The target here was dTDP-4-dehydrorhamnose 3,5-epimerase from a bacterium, an enzyme of the pathway that makes the activated sugar dTDP-L-rhamnose. All structures and binding effects described below were computed; none was measured.

Target sequence: MKPNPLSLPDLLDSVTKAVTRQAYAARKAIDGVVLDEARVHRGSDGAFAELLRLDEAGDAAGFESFRPVQWNWSVLEAGAVKAWHLHLSQDDLWIVPPTSTVLVGLVDLRRASPTVNESARLALGGGKCHRLWIPRGVAHGVANLGTTPQSLIYAMNQLFRSAADESDEWRLPADHFGAEFWQMDRN

The binder was a minibinder of 63 residues, built from short helices joined by loops.

Starting design: MSRYPWTDQEAFEVLDAIVAQMGGKYTLDDLEKFPFFKNAAKAHGLDEARELARAALEEFKRR

Predicted structure:
């Protein structure tokens, strides 16, 4: 039950000429990429988070039509960059536990996508438990933002195959989109 | 021009995540150990990199 809000004319003239309304640049969205948070429950004895729940059909809750068949744990040493990864038939669900802090890079390489060539840099973890669903055709990589080893957990809807004629593990060099992609820099 | 230039929002989000990892208790000396700072110092010089980090840390304190 507050009175009417103030407007700019209700302010001193010297302020109204100087004041600006903060404009938030819209975050670039990559079509089909989904980012959310798993709830972290904290107590005196530690913390707990449900990373992913499947229904009876094997579908991942919160990620429609995603049926994970393999989970991996990956560790990045301080300063490490693991990029770029690309899949043509596999989708990934990346899970950054709250005890990790990483920079995730994405570049949309799908020719038919409405967001082709768009990119994202996402600082994930840092006390939050982030989940990132990455559809096939989106190049992805991860960098360790911390000074200690950092963990990434991820699930895939396709089994890893190592044979060259079965593998869906495609790579681009980490500097393919410029080495500065992974290095905070002003131009 | 980089094909994918960093934005100020991306830089703030990185620094915010790092400060959170340190539990909100930090010094500039602690931040200088991180690879992102070393890269900024190479690109812009040490004084500018310190000013960028200081500005981001002051924004974090207001949250």
């Amino acid at each position: 039950m507050k009175p009417n809000p103030l407007s700019l004319p209700d302010l001193l003239d010297s302020v109204t000429k100087a004041v600006t309304r903060q404009a938030y640049a819209a975050r670039k969205a990559i079509d089909g990429v989904v980012l959310d948070e798993a709830r972290v429950h904290r107590g005196s004895d530690g913390a707990f988070a449900e990373l992913l729940r499947l229904d009876e059909a094997g579908d991942a809750a919160g990620f429609e039509s995603f049926r994970p068949v393999q989970w991996n744990w990956s560790v990045l040493e301080a300063g490490a960059v693991k990029a770029w990864h690309l899949h043509l038939s596999q989708d990934d669900l990346w899970i950054v536990p709250p005890t990790s802090t990483v920079l995730v890079g994405l570049v949309d390489l799908r020719r038919a996508s409405p967001t082709v060539n768009e990119s994202a840099r996402l600082a994930l973890g840092g006390g939050k438990c982030h989940r990132l669903w990455i559809p096939r055709g989106v190049a992805h990589g991860v960098a360790n933002l911390g000074t200690t080893p950092q963990s990434l957990i991820y699930a895939m809807n396709q089994l890893f195959r190592s044979a060259a004629d079965e593998s869906d593990e495609w790579r681009l060099p980490a500097d393919h989109f410029g080495a500065e992609f992974w290095q905070m820099d002003r131009n | 021009m980089s094909r994918y230039p960093w934005t100020d929002q991306e830089a703030f989000e990185v620094l915010d995540a790092i400060v959170a990892q340190m539990g909100g208790k930090y010094t500039l000396d602690d931040l200088e150990k991180f690879p992102f700072f070393k890269n900024a110092a190479k690109a812009h010089g040490l004084d500018e990199a310190r000013e960028l980090a200081r500005a981001a840390l002051e924004e974090f304190k207001r949250r």

It sat on the target with its N-terminal loop and helix 1, helped by helix 3. In the loop, the binder's Y4 packed on the target's S119, F177 and F181, its side chain hydrogen-bonded to the backbone of N117, and its own backbone bonded to R121. P5 also offered a backbone hydrogen bond to R121. W6 lay against L103, R121, Q183 and M184, and its side chain bonded to the backbone of E180, F181 and Q183. Along helix 1, E10 formed a salt bridge with the target's R121 and E13 one with R27, while A11 met M184, V14 met L145 and Q21 met T101. From helix 3, F36 packed on M184. Each mutant below was compared with the best design so far, called the reference; at the outset, that was the starting design.

The first mutant was R3K, in the N-terminal loop. R3 made only light contact with the target's N117 and F177. The R3K variant was predicted to lose affinity for the target, so the reference stayed as it was. The model did not place K3 dependably, and since both side chains are positively charged, the contacts do not explain the drop.

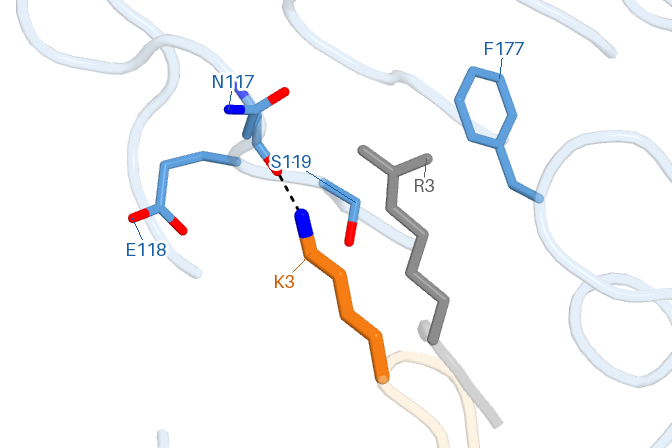
The R3K mutation in close-up, with the old side chain in gray, the new one in orange and the target's N117, E118, S119 and F177 in blue. Only one of the repeated predictions is pictured each time, with dashes for its possible hydrogen bonds; the discussion ignores those that don't recur across predictions.

Next came E13L, in helix 1, where E13 formed a salt bridge with the target's R27. For the E13L variant, the interface with the target was predicted to bind worse, and the mutation was dropped. No reliable placement emerged for L13, but leucine carries no charge and cannot form a salt bridge with R27, which probably accounts for at least part of the loss.

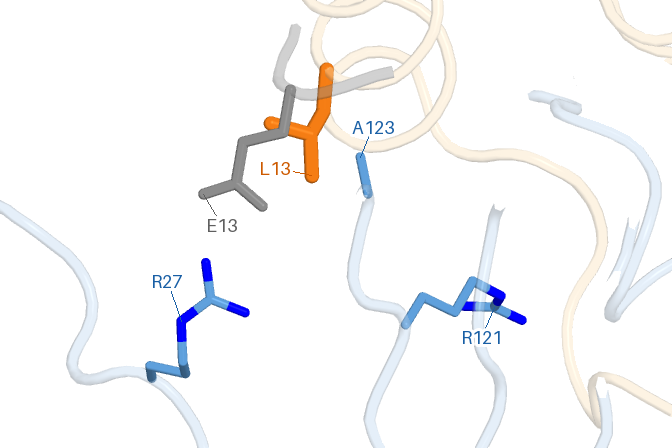
The E13L mutation laid onto the earlier design's pose, with the target's R27, R121 and A123.

L52P changed a residue in helix 4 that had no steady contact with the target. The L52P variant's predicted grip on the target was no tighter or looser than before, and the reference was kept. P52 had no steady contact either, although the modelled pose shifted. Proline usually fits poorly inside a helix, so a neutral binding prediction should not be read as evidence that the fold tolerates it.

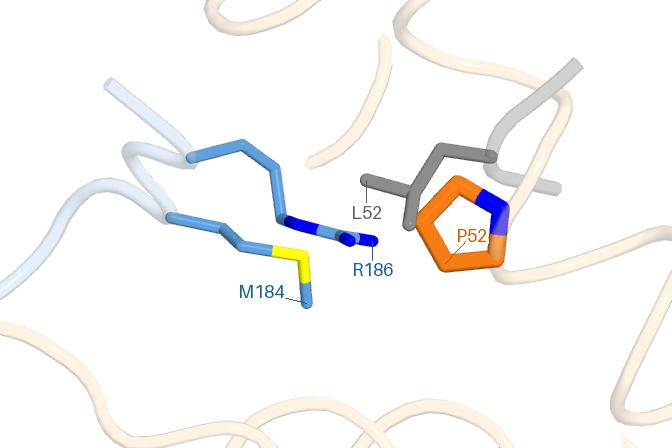
The L52P mutation, shown with the target's M184 and R186.

N39Q lengthened a side chain in helix 3 while keeping its amide group. N39 had only brushed the target's Q183 and M184. In simulations of the complex, the N39Q variant was predicted to bind more favorably than the reference, and it became the new reference. Q39 packed on Q183, and its side chain hydrogen-bonded to the backbone of M184. The extra length probably helped the amide reach, though the pose also shifted.

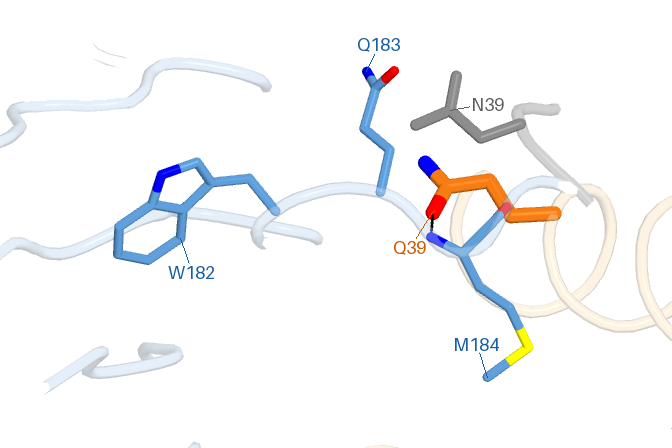
The N39Q mutation, shown with the target's W182, Q183 and M184.

The next mutant combined S2D/R3H/F12L/R62E. S2 hydrogen-bonded to the target's E180 and packed on it; R3 lightly touched N117, F177 and E180; F12 in helix 1 and R62 in helix 4 had no steady contacts. Relative to the reference, S2D/R3H/F12L/R62E was predicted to be strongly detrimental to binding, and all four mutations were discarded. None of the new side chains was placed with confidence. D2 would bring a negative charge near the negative E180, a plausible contributor, but the four effects cannot be separated.

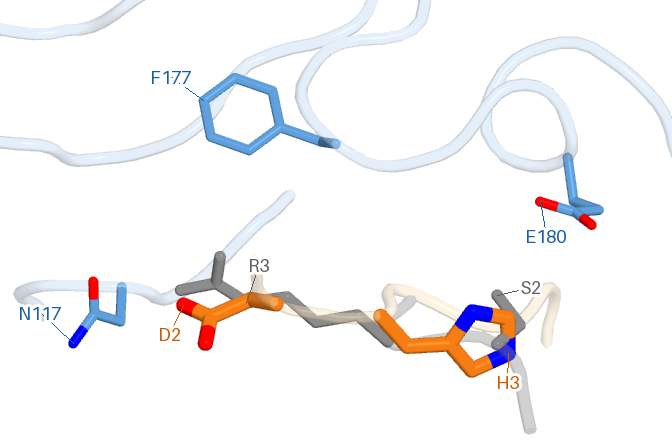
The S2D and R3H mutations, shown with the target's N117, F177 and E180.

A11V enlarged a small side chain in helix 1, where A11 grazed the target's M184. The A11V variant was predicted to gain affinity for the target, and V11 was carried forward. It packed on M184, and nearby V14 packed on L145, while Q39 lost its hydrogen bond to the backbone of M184. The likely reason for the gain is the larger nonpolar surface that valine offers the methionine.

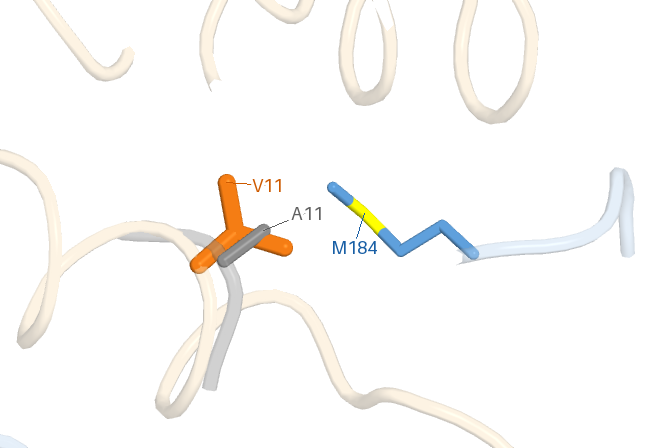
The A11V mutation, shown with the target's M184.

Q21R was set in a busier spot at the far end of helix 1. The side chain of Q21 hydrogen-bonded to the backbone of T99 and to T101 and Q150, and it packed on T99, S100 and G126, all on the target. For the Q21R variant, the interface was predicted to bind far worse, so Q21 stayed. The model gave no trustworthy position for R21. Arginine is longer and charged, and probably could not replace the neutral amide in this close network.

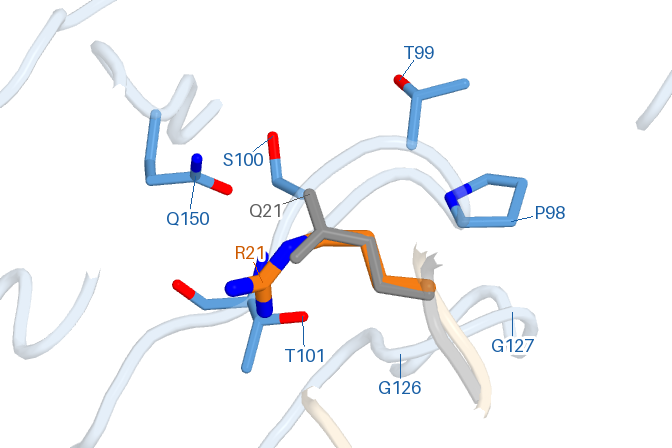
The Q21R mutation laid onto the earlier design's pose, with the target's P98, T99, S100, T101, G126, G127 and Q150.

A20G/K42R paired a mutation in helix 1 with one in helix 3. A20 lightly touched the target's G126 and G127, and K42 had no steady contact. The A20G/K42R variant's predicted grip on the target was tighter than before, and both mutations joined the reference. G20 touched the same two glycines just as lightly, whereas R42 packed on the target's D185 and formed a salt bridge with it. That new pairing of opposite charges is the likelier source of the gain, but neither mutation was tested alone.

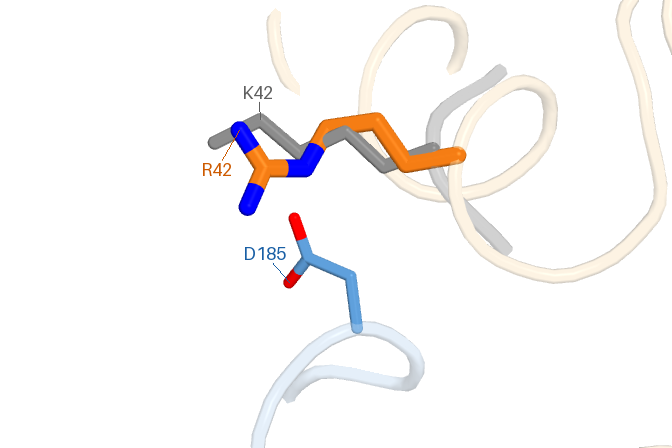
The K42R mutation, shown with the target's D185.

V14L added a little bulk in the middle of helix 1, where V14 packed on the target's L145. In simulations of the complex, the V14L variant was predicted to bind far less favorably than the reference, and V14 was retained. L14 packed on A123 instead of L145. Both side chains are nonpolar, so size or shape is the likelier problem, although one exchanged contact hardly explains so large a loss.

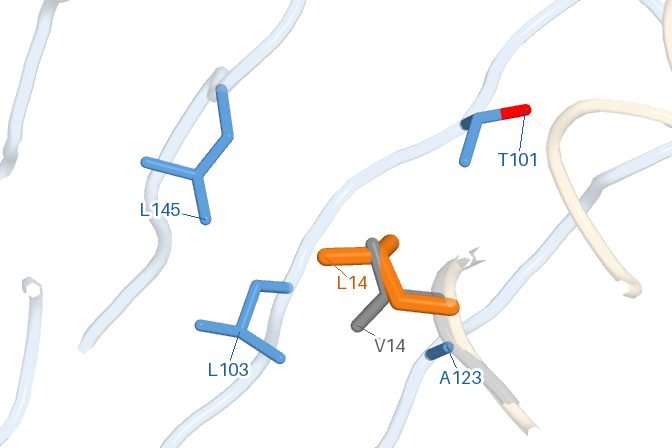
The V14L mutation, shown with the target's T101, L103, A123 and L145.

V14F/G20L returned to that position with a larger, aromatic side chain and also changed G20, which lay lightly against the target's G126 and G127. V14 still packed on L145. Relative to the reference, V14F/G20L was predicted to be detrimental to binding, and neither mutation was kept. F14 actually packed on more of the target: T101, L103, A123 and L145. L20 made only light contact with G126 and K128, while Q21 lost its packing on T99 and its hydrogen bond to Q150. The added bulk may have disturbed Q21, but the pair does not show which mutation was responsible.

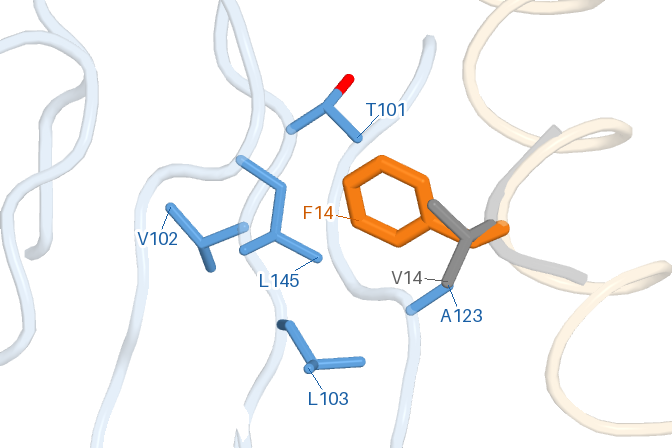
The V14F mutation, shown with the target's T101, V102, L103, A123 and L145.

P5E/Q21H joined a loop mutation to one in helix 1. The backbone of P5 hydrogen-bonded to the target's R121, and Q21 still held its network around T99, S100, T101, G126 and Q150. The P5E/Q21H variant was predicted to lose affinity for the target, so the reference did not change. E5 only skimmed R121, without the backbone bond. H21 kept packing on S100 and a hydrogen bond to T101, but lost the bonds to Q150 and the backbone of T99. Those losses probably mattered, in shares that cannot be assigned.

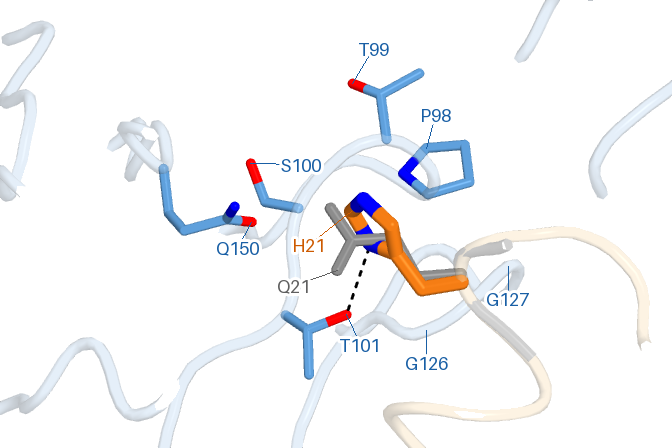
The Q21H mutation, shown with the target's P98, T99, S100, T101, G126, G127 and Q150.

I18F placed an aromatic ring in helix 1, where I18 had lightly touched the target's T101. For the I18F variant, the interface was predicted to bind better, and F18 entered the reference. It packed on T101, L145 and G146, and the backbone of Q21 gained a hydrogen bond with the backbone of G126. The broader nonpolar surface of phenylalanine is the probable reason.

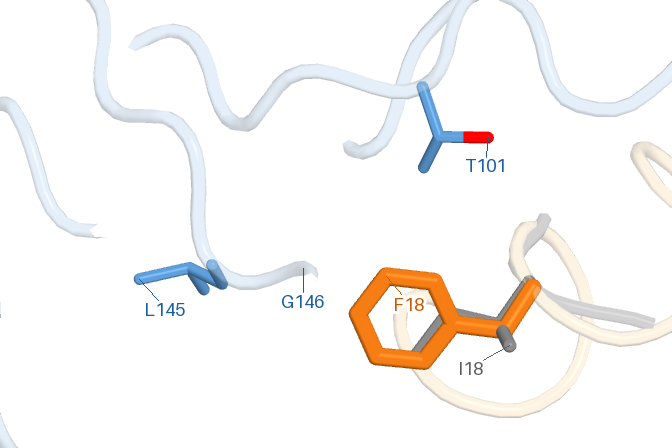
The I18F mutation, shown with the target's T101, L145 and G146.

K33R exchanged one positive side chain for another in helix 2, where K33 had no steady contact with the target. The K33R variant's predicted grip was no tighter or looser than before, and K33 was kept. R33 found no steady contact either. With charge preserved and no target residue engaged, a neutral result is unsurprising.

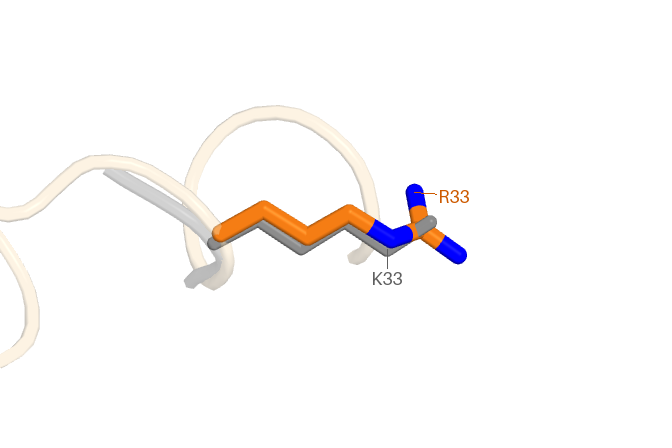
The K33R mutation, with no target residue close enough to be drawn.

A40T altered a small residue in helix 3 that packed on the target's M184. In simulations of the complex, the A40T variant was predicted to bind less favorably than the reference, and A40 stayed. T40 only grazed M184, the pose shifted, and both Q39 and R42 lost their packing on D185. Threonine is larger and more polar than alanine, which probably suits this methionine contact less well.

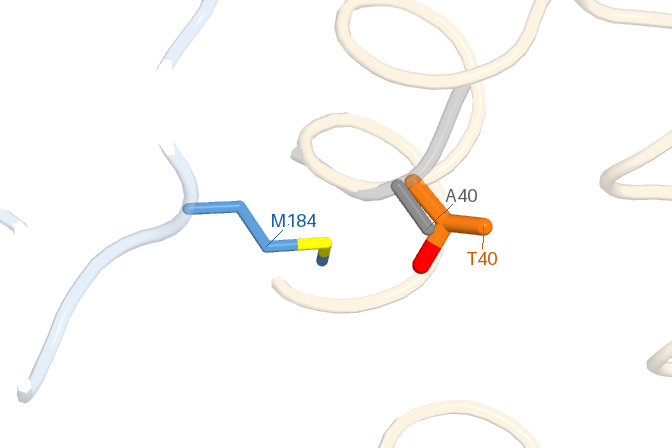
The A40T mutation, shown with the target's M184.

R3K/P5A/M22A/H44F changed four positions together. R3 lightly touched the target's H176 and F177, the backbone of P5 hydrogen-bonded to R121, M22 in helix 1 had no steady contact, and H44 in helix 3 brushed M184. Relative to the reference, R3K/P5A/M22A/H44F was predicted to be beneficial for binding, and all four mutations were carried forward. The side chain of K3 hydrogen-bonded to the backbone of N117, and F44 packed on M184. On the other side of the ledger, A5 lost the backbone bond to R121, Q39 lost its packing on M184, and A22 remained without steady contact. The new contacts of K3 and F44 may have outweighed the losses, but the credit belongs to the group.

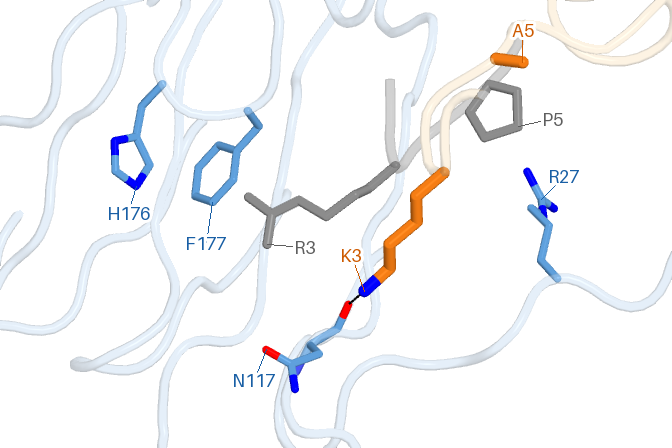
The R3K and P5A mutations, shown with the target's R27, N117, H176 and F177.

A5E/W6E/E10D/F18N also changed four positions. A5 lightly touched the target's R121. W6 packed on L103, R121 and M184, and its side chain hydrogen-bonded to the backbone of E180 and F181. E10 packed on R121 and formed a salt bridge with it, and F18 packed on T101, L145 and G146. The A5E/W6E/E10D/F18N variant was predicted to lose a great deal of affinity, and the reference was left intact. None of the four new side chains had a dependable position. Giving up two aromatic side chains, W6 and F18, probably hurt, but the separate contributions are unknown.

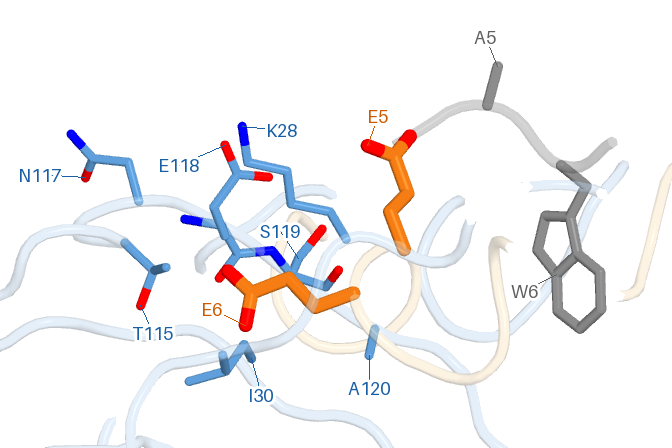
The A5E and W6E mutations laid onto the earlier design's pose, with the target's K28, I30, T115, N117, E118, S119 and A120.

E51D shortened an acidic side chain in helix 4, where E51 had no steady contact with the target. For the E51D variant, the interface was predicted to bind no differently, and E51 was kept. D51 made no steady contact either, and the negative charge was unchanged, which fits the neutral result.

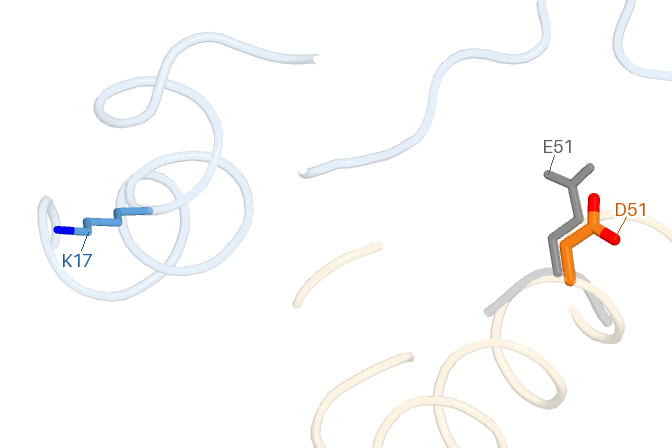
The E51D mutation, shown with the target's K17.

The best design overall was therefore the one that came out of R3K/P5A/M22A/H44F, which also carried N39Q, A11V, A20G/K42R and I18F. It was predicted to bind far better than the starting design.

Final design: MSKYAWTDQEVFEVLDAFVGQAGGKYTLDDLEKFPFFKQAARAFGLDEARELARAALEEFKRR

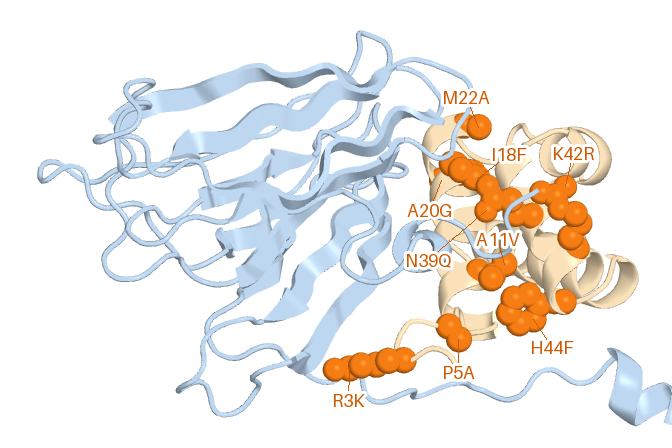
The whole final complex, with the target in pale blue, the binder in pale orange and the side chains that differ from the start as orange spheres.

What did this target want from a binder, as far as the predictions go? They favored nonpolar side chains of the right size around the target's M184 and L145. Valine at 11 and phenylalanine at 18 were each predicted to help on their own. Position 14 favored valine: leucine alone was predicted to be much worse, and phenylalanine did not help when paired with G20L. Position 40 favored alanine over threonine, and F44 met M184 but arrived in a group.

Polar positions needed a close match. Q21 was the clearest case, since arginine alone was predicted to be far worse and histidine fared badly alongside P5E. At 39, glutamine was favored over asparagine. Charge appeared useful where it met its opposite: E10 with the target's R121 and, probably, R42 with D185. E13 was favored over leucine at the start, but its salt bridge with R27 was not among the final contacts, so that lesson is weaker. K3 is ambiguous too, predicted worse alone at the start and later part of a better group.

In the loop, Y4 and W6 carried much of the contact. Y4 was never varied, and W6 was replaced only within a group that did far worse, so keeping both is sensible rather than proven. The predictions advise against extra bulk at 14, a charged side chain at 21 and, more tentatively, an acid at 2 near E180. The final R63 also sat close to the target's K128, a pairing of like charges worth revisiting. Positions 33, 51 and 52, away from the interface, had little predicted effect on binding, so they offer little to gain there.